Side-chain replacements in a nanobody against a DUF7848 domain-containing protein

The target is a DUF7848 domain-containing protein from Streptomycetaceae: MTTDKQGSGPVYEAECTTCGESSDAAESKDEPELWCLRHAGALGHTGFRGVTTAFFRATLVNARSGGADS

The starting nanobody, numbered sequentially rather than by an antibody scheme, is: QVQLQESGGGLVQAGGSLRLSCAKSGRTLIPIMEGWFRQAPGKEREFVAAIYYENDTRNYADSVKGRFTILRDKGMNTAYLQMNSLEPEDTAVYYCAALVEDPETGESTVFWGQGTQVTVSS

Modelled complex:
Amino acid sequence: MTTDKQGSGPVYEAECTTCGESSDAAESKDEPELWCLRHAGALGHTGFRGVTTAFFRATLVNARSGGADS
Amino acid sequence: QVQLQESGGGLVQAGGSLRLSCAKSGRTLIPIMEGWFRQAPGKEREFVAAIYYENDTRNYADSVKGRFTILRDKGMNTAYLQMNSLEPEDTAVYYCAALVEDPETGESTVFWGQGTQVTVSS
């Protein structure tokens, strides 16, 4: 299993452990982290977990001309 | 446990300046983000400013842009809020906050200070 080095990187979200609301997904942690601070200020909830979604691709490496490349 | 302590509040005339400080102590954890909020009597707590630890990107409420600057000193583990051109509507209790990841749980927590009073007289 390999990560997609040329395509999309991971996306990040934050989730409040008190109420279960989540930030929008973002390509950097900055927005979800700012969301945590704003959420805490607005609602008084203080606990959060980060969620990172990484994307993986599986590819067949035994091409027609390569046989069992091995 | 992270503890936050504000200082630098007080009484100031309209048009004046104050600098608030937020010192962190207790467990030595690096905050992800530090920020300032304020709450005037009878109003909800309002976001003022935040700064990211890694890249010093800053965010401000529209009501304070151009007048307030958030700063931090990594060596002193201290954040500051420079408040210039103060107006009576800036009167509030100001709170600092830090978003900190706990290495034991992997979860993040927002810690709050106890607040410092800023009063702007006309």

All structures are predicted by computer, and all outcomes are calculated from their interfaces rather than measured.

The first candidate is Y52N+V110Y. In the binder, CDR2 residue Tyr52 lies against target Asp30 and hydrogen-bonds to its backbone, while CDR3 residue Val110 sits among target Leu37, Ala40 and Phe48 and pairs backbones with Thr46. With both replacements installed, the binder is predicted to be far inferior to the starting design. No reliable binding pose emerges. A tyrosine may be too large for the valine site, although the loss of Tyr52 could also contribute.

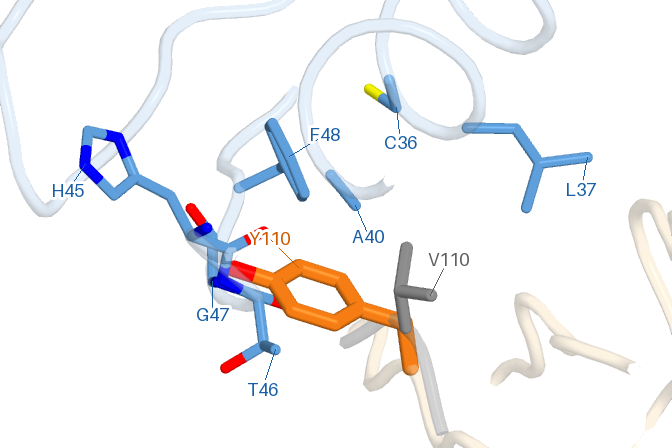
V110Y is overlaid on the earlier pose near target Leu37, Ala40 and Phe48, with the old side chain gray, the new one orange and target residues blue. These views use one predicted model apiece and draw its polar contacts as dashes; the text follows the consensus of the predictions, so the two can differ.

E34I+T109N alters binder Glu34, which grazes target Leu37, and binder Thr109, which rests on target Thr46. Predicted binding comes out about equal to that of the starting design, which is kept. Ile34 has no stable contact, and Asn109 only brushes target Thr46 and Gly47. The hydrogen bond from binder Tyr52 also moves from target Asp30 to Glu33. Neither original side chain appears essential.

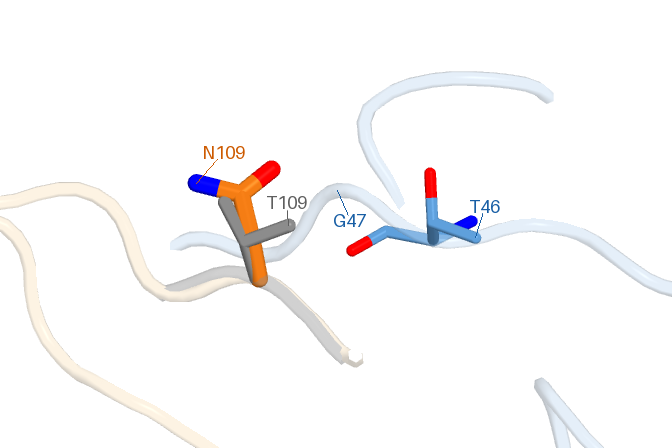
T109N is shown beside target Thr46 and Gly47.

Y53W+E107L+T109N combines the same Thr109 replacement with changes at binder Tyr53, which has no lasting target contact, and Glu107, which forms a salt bridge with target Arg49. This binder outperforms the starting design in the prediction and becomes the best design so far. Leu107 lies against target Arg49, Asn109 again skims target Thr46 and Gly47, and Trp53 finds no steady partner. Nonpolar packing along the arginine may be worth more than a salt bridge that competes with water, but the gain cannot be assigned to one replacement.

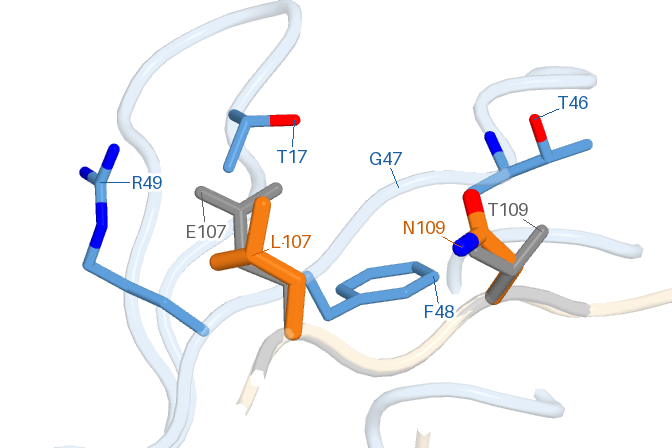
E107L+T109N is shown with target Thr46, Gly47, Phe48 and Arg49.

E101F replaces a CDR3 glutamate that has no consistent contact with the target. Its computed effect on binding is positive, and it is carried forward. Phe101 has no consistent contact either, so the contacts do not explain the gain. An influence on loop shape or overall charge is possible.

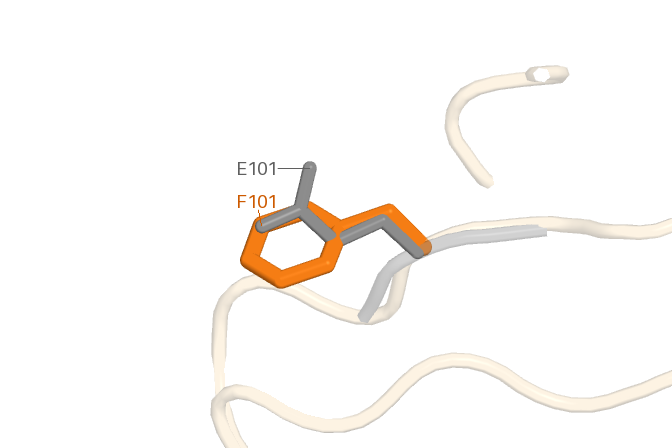
E101F is shown with no target residue close enough to be drawn.

V110L lengthens the binder side chain lodged among target Leu37, Ala40 and Phe48. The variant is predicted to bind far less strongly than the best design so far, and it cannot be placed on the target with confidence. Because this lone replacement preserves hydrophobicity, the site probably selects for the size and shape of the compact, beta-branched valine.

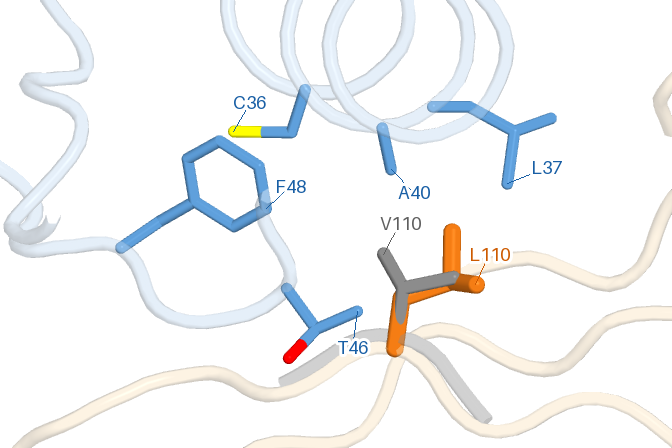
V110L is shown among target Cys36, Leu37, Ala40 and Phe48.

T57N+L107V+S108H changes binder Thr57, at the fringe of target Asp30; Leu107, against target Arg49; and Ser108, whose backbone pairs with that of target Phe48. With these installed, the binder is expected to be inferior to the best design so far. Asn57 hydrogen-bonds to Asp30, His108 keeps the backbone bond and adds packing against Phe48, and binder Val110 gains packing with target Thr46. Val107, however, leaves Arg49 and only grazes Phe48, a loss that may outweigh the additions.

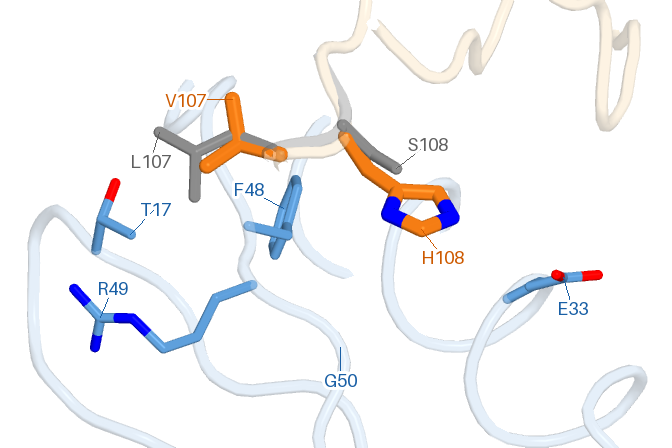
L107V+S108H is shown near target Phe48 and Arg49.

I32V+N109H involves binder Ile32, which leans on target Glu33 from CDR1, and Asn109, which lightly touches target Thr46 and Gly47. Modelled binding comes out level with the best design so far, which is retained. Both new residues keep the same contacts, suggesting that these positions tolerate some variation in size.

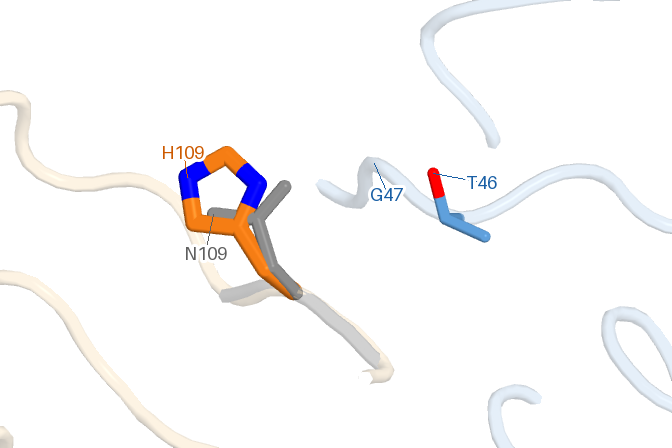
N109H is shown beside target Thr46 and Gly47.

M33R+G35I+L99M affects binder residues facing the target helix: Met33 covers target Glu33, Leu34 and Leu37, Gly35 just reaches Leu37, and Leu99 meets Glu33 and Cys36. In the prediction, this binder greatly underperforms the best design so far and adopts no dependable pose. A charge against the helix leucines or added bulk in place of glycine could disrupt the fit, but the causes are not separable.

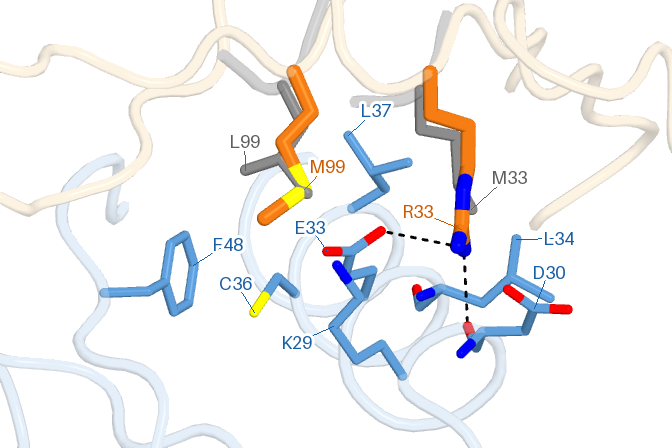
M33R+L99M is shown against target Glu33, Leu34, Cys36 and Leu37.

T57S removes a methyl group from a CDR2 residue in marginal contact with target Asp30. The predicted effect on binding is neutral, and Thr57 stays. Ser57 makes no stable contact, so the methyl group probably contributes little in this setting.

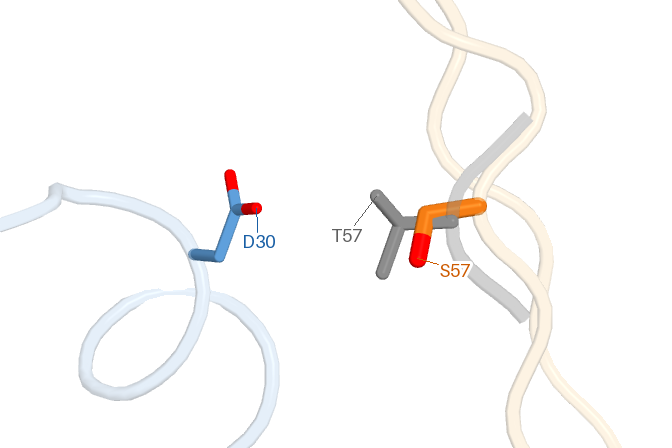
T57S is shown near target Asp30.

I32M+L99F+L107E replaces binder Ile32, on target Glu33; Leu99, on target Glu33 and Cys36; and Leu107, on target Arg49. The variant is computed to bind far less strongly than the best design so far. Met32 keeps its contact and Phe99 additionally reaches target Phe48, while Glu107 only brushes target Thr17 and Phe48 without recovering its salt bridge. The ring at position 99 may displace CDR3, compounding the loss of contact with Arg49.

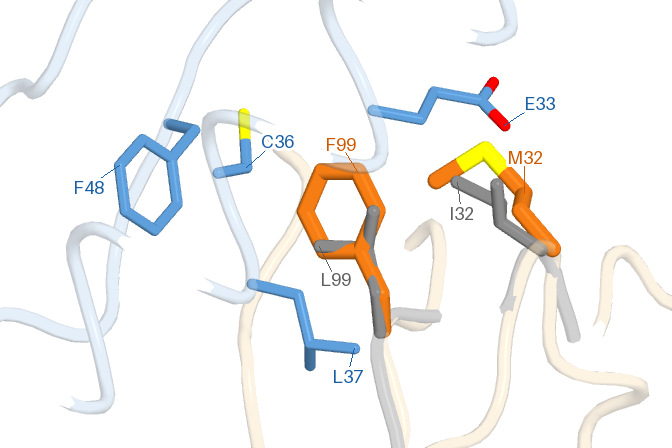
I32M+L99F is shown with target Glu33, Cys36, Leu37 and Phe48.

L99V shortens the CDR3 side chain that spans target Glu33 and Cys36. With it installed, the binder is predicted to be much inferior to the best design so far. Val99 leaves both partners for target Leu37, and binder Val110 loses its own packing there. The reach of leucine appears necessary to seat positions 99 and 110 together on the helix.

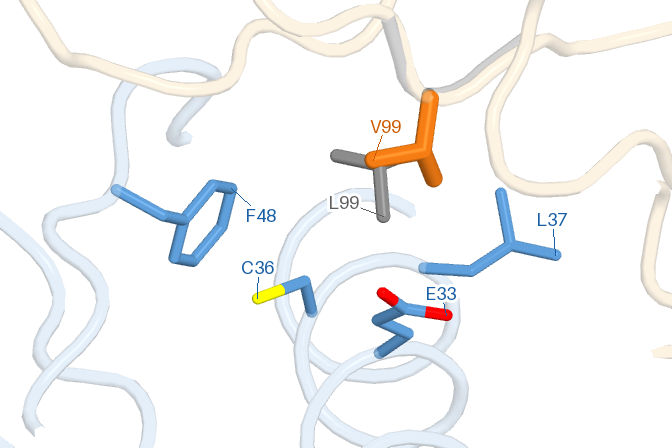
L99V is shown with target Glu33, Cys36 and Leu37.

G35S+V110H changes binder Gly35, at the edge of target Leu37, and Val110, which contacts target Leu37, Ala40 and Phe48. Predicted binding comes out far weaker than for the best design so far, with no trustworthy pose. Histidine is probably too large and polar for the valine site, though Ser35 may share responsibility.

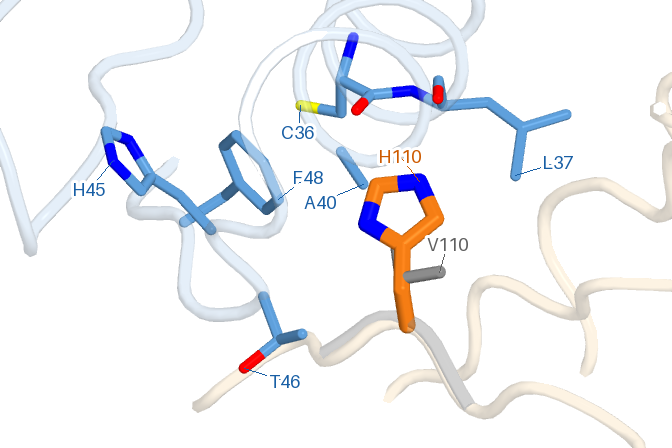
V110H is overlaid on the earlier pose near target Leu37, Ala40, His45 and Phe48.

Y52L+L107V replaces binder Tyr52, which now lies against target Asp30 and Glu33 and hydrogen-bonds to the latter, and Leu107, the partner of target Arg49. The modelled binder underperforms the best design so far. Leu52 retains only the packing against Asp30, and Val107 shifts to target Gly47. A nonpolar group beside a carboxylate, the lost hydrogen bond and the departure from Arg49 are all plausible costs.

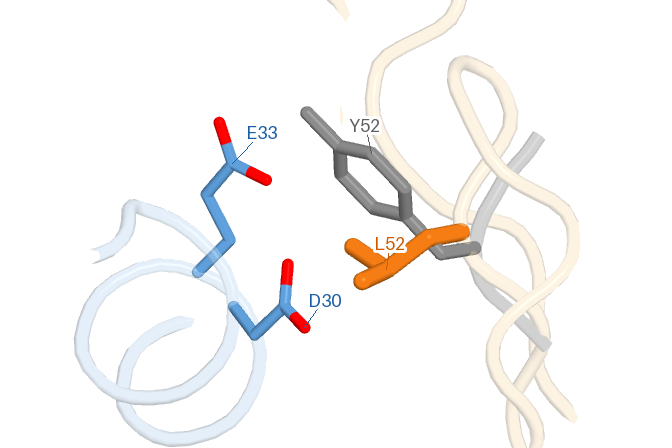
Y52L is shown beside target Asp30 and Glu33.

I32V+L99M+V110I makes conservative changes to binder Ile32 and Leu99, on target Glu33 and, for Leu99, Cys36, and to Val110, on target Leu37, Ala40 and Phe48. The computed effect on binding is negative. These contacts all persist, and Ile110 also reaches Cys36, so lost contacts do not explain the result. Since I32V appears tolerated in an earlier candidate, crowding by Ile110 or the flexibility of Met99 is the likelier cause.

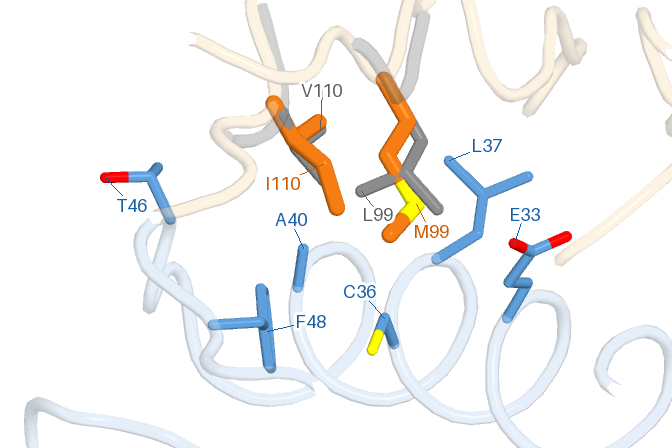
L99M+V110I is shown among target Glu33, Cys36, Leu37, Ala40 and Phe48.

M33F+V110H places rings at binder Met33 and Val110, which both contact target Leu37 and its neighbours. The variant is expected to bind far less strongly than the best design so far, and its position on the target is uncertain. This is consistent with limited room at position 110 and leaves the separate effect of Phe33 unknown.

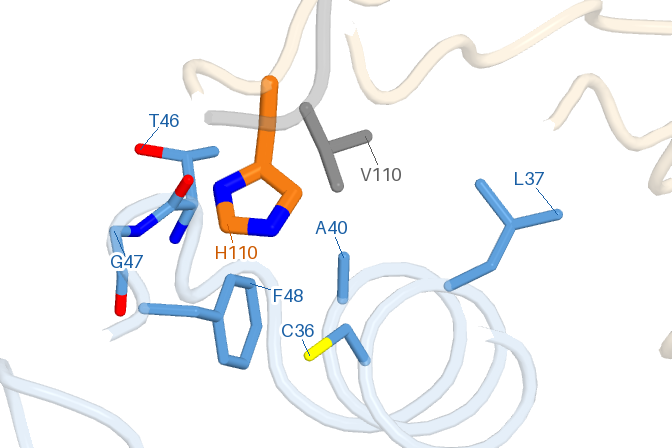
V110H is overlaid on the earlier pose near target Leu37, Ala40, Thr46 and Phe48.

Y52S+N55S alters CDR2, where Tyr52 contacts target Asp30 and Glu33 and Asn55 only grazes Asp30. With both serines installed, the binder is predicted to be superior, and it becomes the best design so far. Ser52, Ser55 and the unchanged binder Thr57 all hydrogen-bond to Asp30. Short hydroxyl side chains probably let the loop close around this acidic residue, although neither replacement is tested alone.

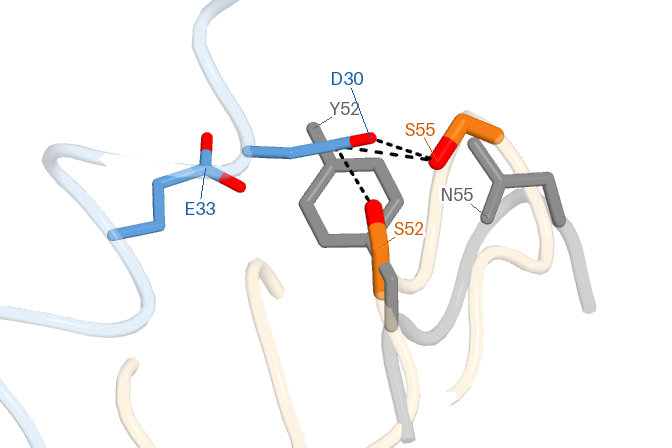
Y52S+N55S is shown with target Asp30 and Glu33.

I32L+R58T+P103H changes binder Ile32, on target Glu33, together with binder Arg58 and Pro103, which lack steady target contacts. Computed binding comes out about equal to the best design so far, which is kept. Leu32 still meets Glu33, Thr58 and His103 remain unengaged, and binder Met33 gains contact with target Asp30. Position 32 again seems to accept different aliphatic shapes.

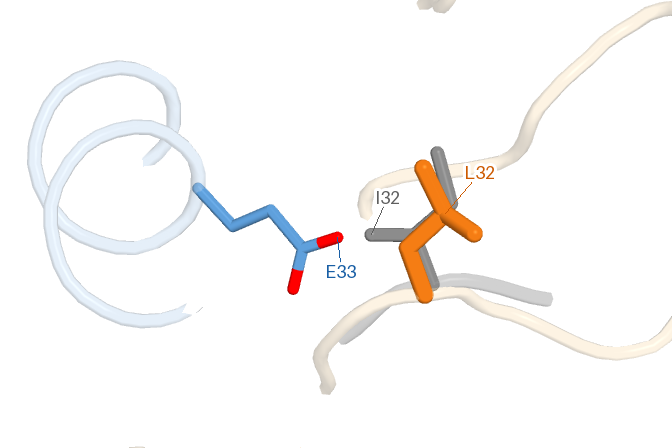
I32L is shown beside target Glu33.

A97G trims a residue at the base of CDR3 that scarcely reaches target Leu37. The binder bearing it performs like the best design so far in the prediction, and Ala97 stays. Gly97 keeps the same faint contact, suggesting that the methyl group adds little.

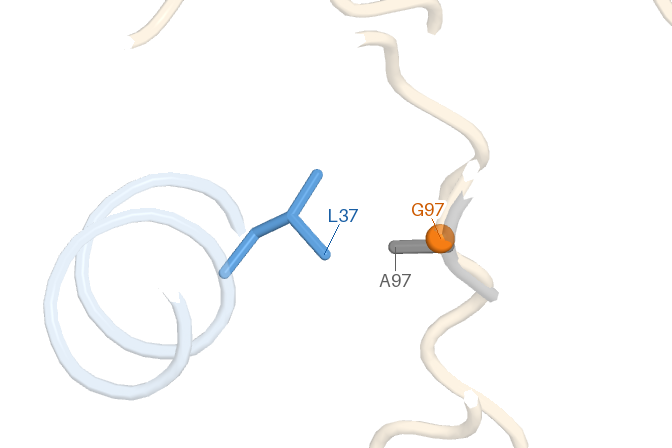
A97G is shown near target Leu37.

L99Y+V110N replaces binder Leu99, on target Glu33 and Cys36, and Val110, on target Leu37, Ala40 and Phe48. The predicted effect on binding is strongly negative. Tyr99 adds contact with Phe48, while Asn110 keeps Ala40 and the backbone bond to target Thr46 but loses Leu37 and Phe48. Backbone pairing apparently cannot make up for lost hydrophobic packing, and the ring at position 99 may also crowd the site.

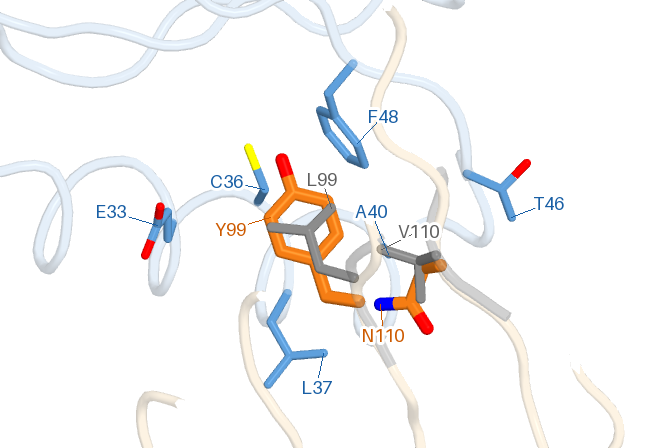
L99Y+V110N is shown with target Glu33, Cys36, Leu37, Ala40 and Phe48.

The best design overall carries Y52S+Y53W+N55S+E101F+E107L+T109N, has a confidently modelled interface and is predicted to bind far better than the starting nanobody: QVQLQESGGGLVQAGGSLRLSCAKSGRTLIPIMEGWFRQAPGKEREFVAAISWESDTRNYADSVKGRFTILRDKGMNTAYLQMNSLEPEDTAVYYCAALVFDPETGLSNVFWGQGTQVTVSS

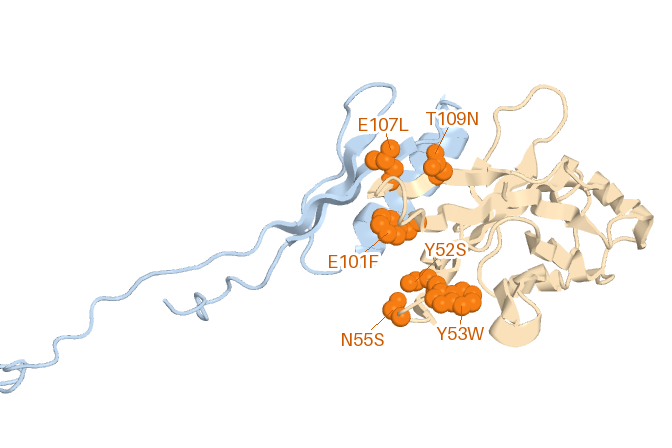
The final complex is shown with the target pale blue, the binder pale orange and side chains that differ from the start as orange spheres.

The predictions favor a closely fitted hydrophobic surface over the target helix. Binder Met33, Leu99 and Val110 form its center, and framework residues Phe37, Phe47 and Trp112 extend it along the target from Leu34 to Gly41. Position 110 does best as valine and position 99 as leucine, since every candidate changing either loses predicted binding, even with V110L or L99V alone. Met33 and Gly35 are prudent to keep, although neither is varied in isolation.

Around this center, the predictions favor small hydroxyl side chains at binder positions 52, 55 and 57 for target Asp30, backbone pairing of binder positions 108 and 110 with target Phe48 and Thr46, and leucine at position 107 against target Arg49. Binder Phe101 helps for reasons the contacts do not reveal, while positions 32, 97 and 109 allow some variation. The changes to avoid are larger or polar residues at position 110, shorter or aromatic residues at position 99, and probably valine at position 107, even in candidates that gain contacts elsewhere.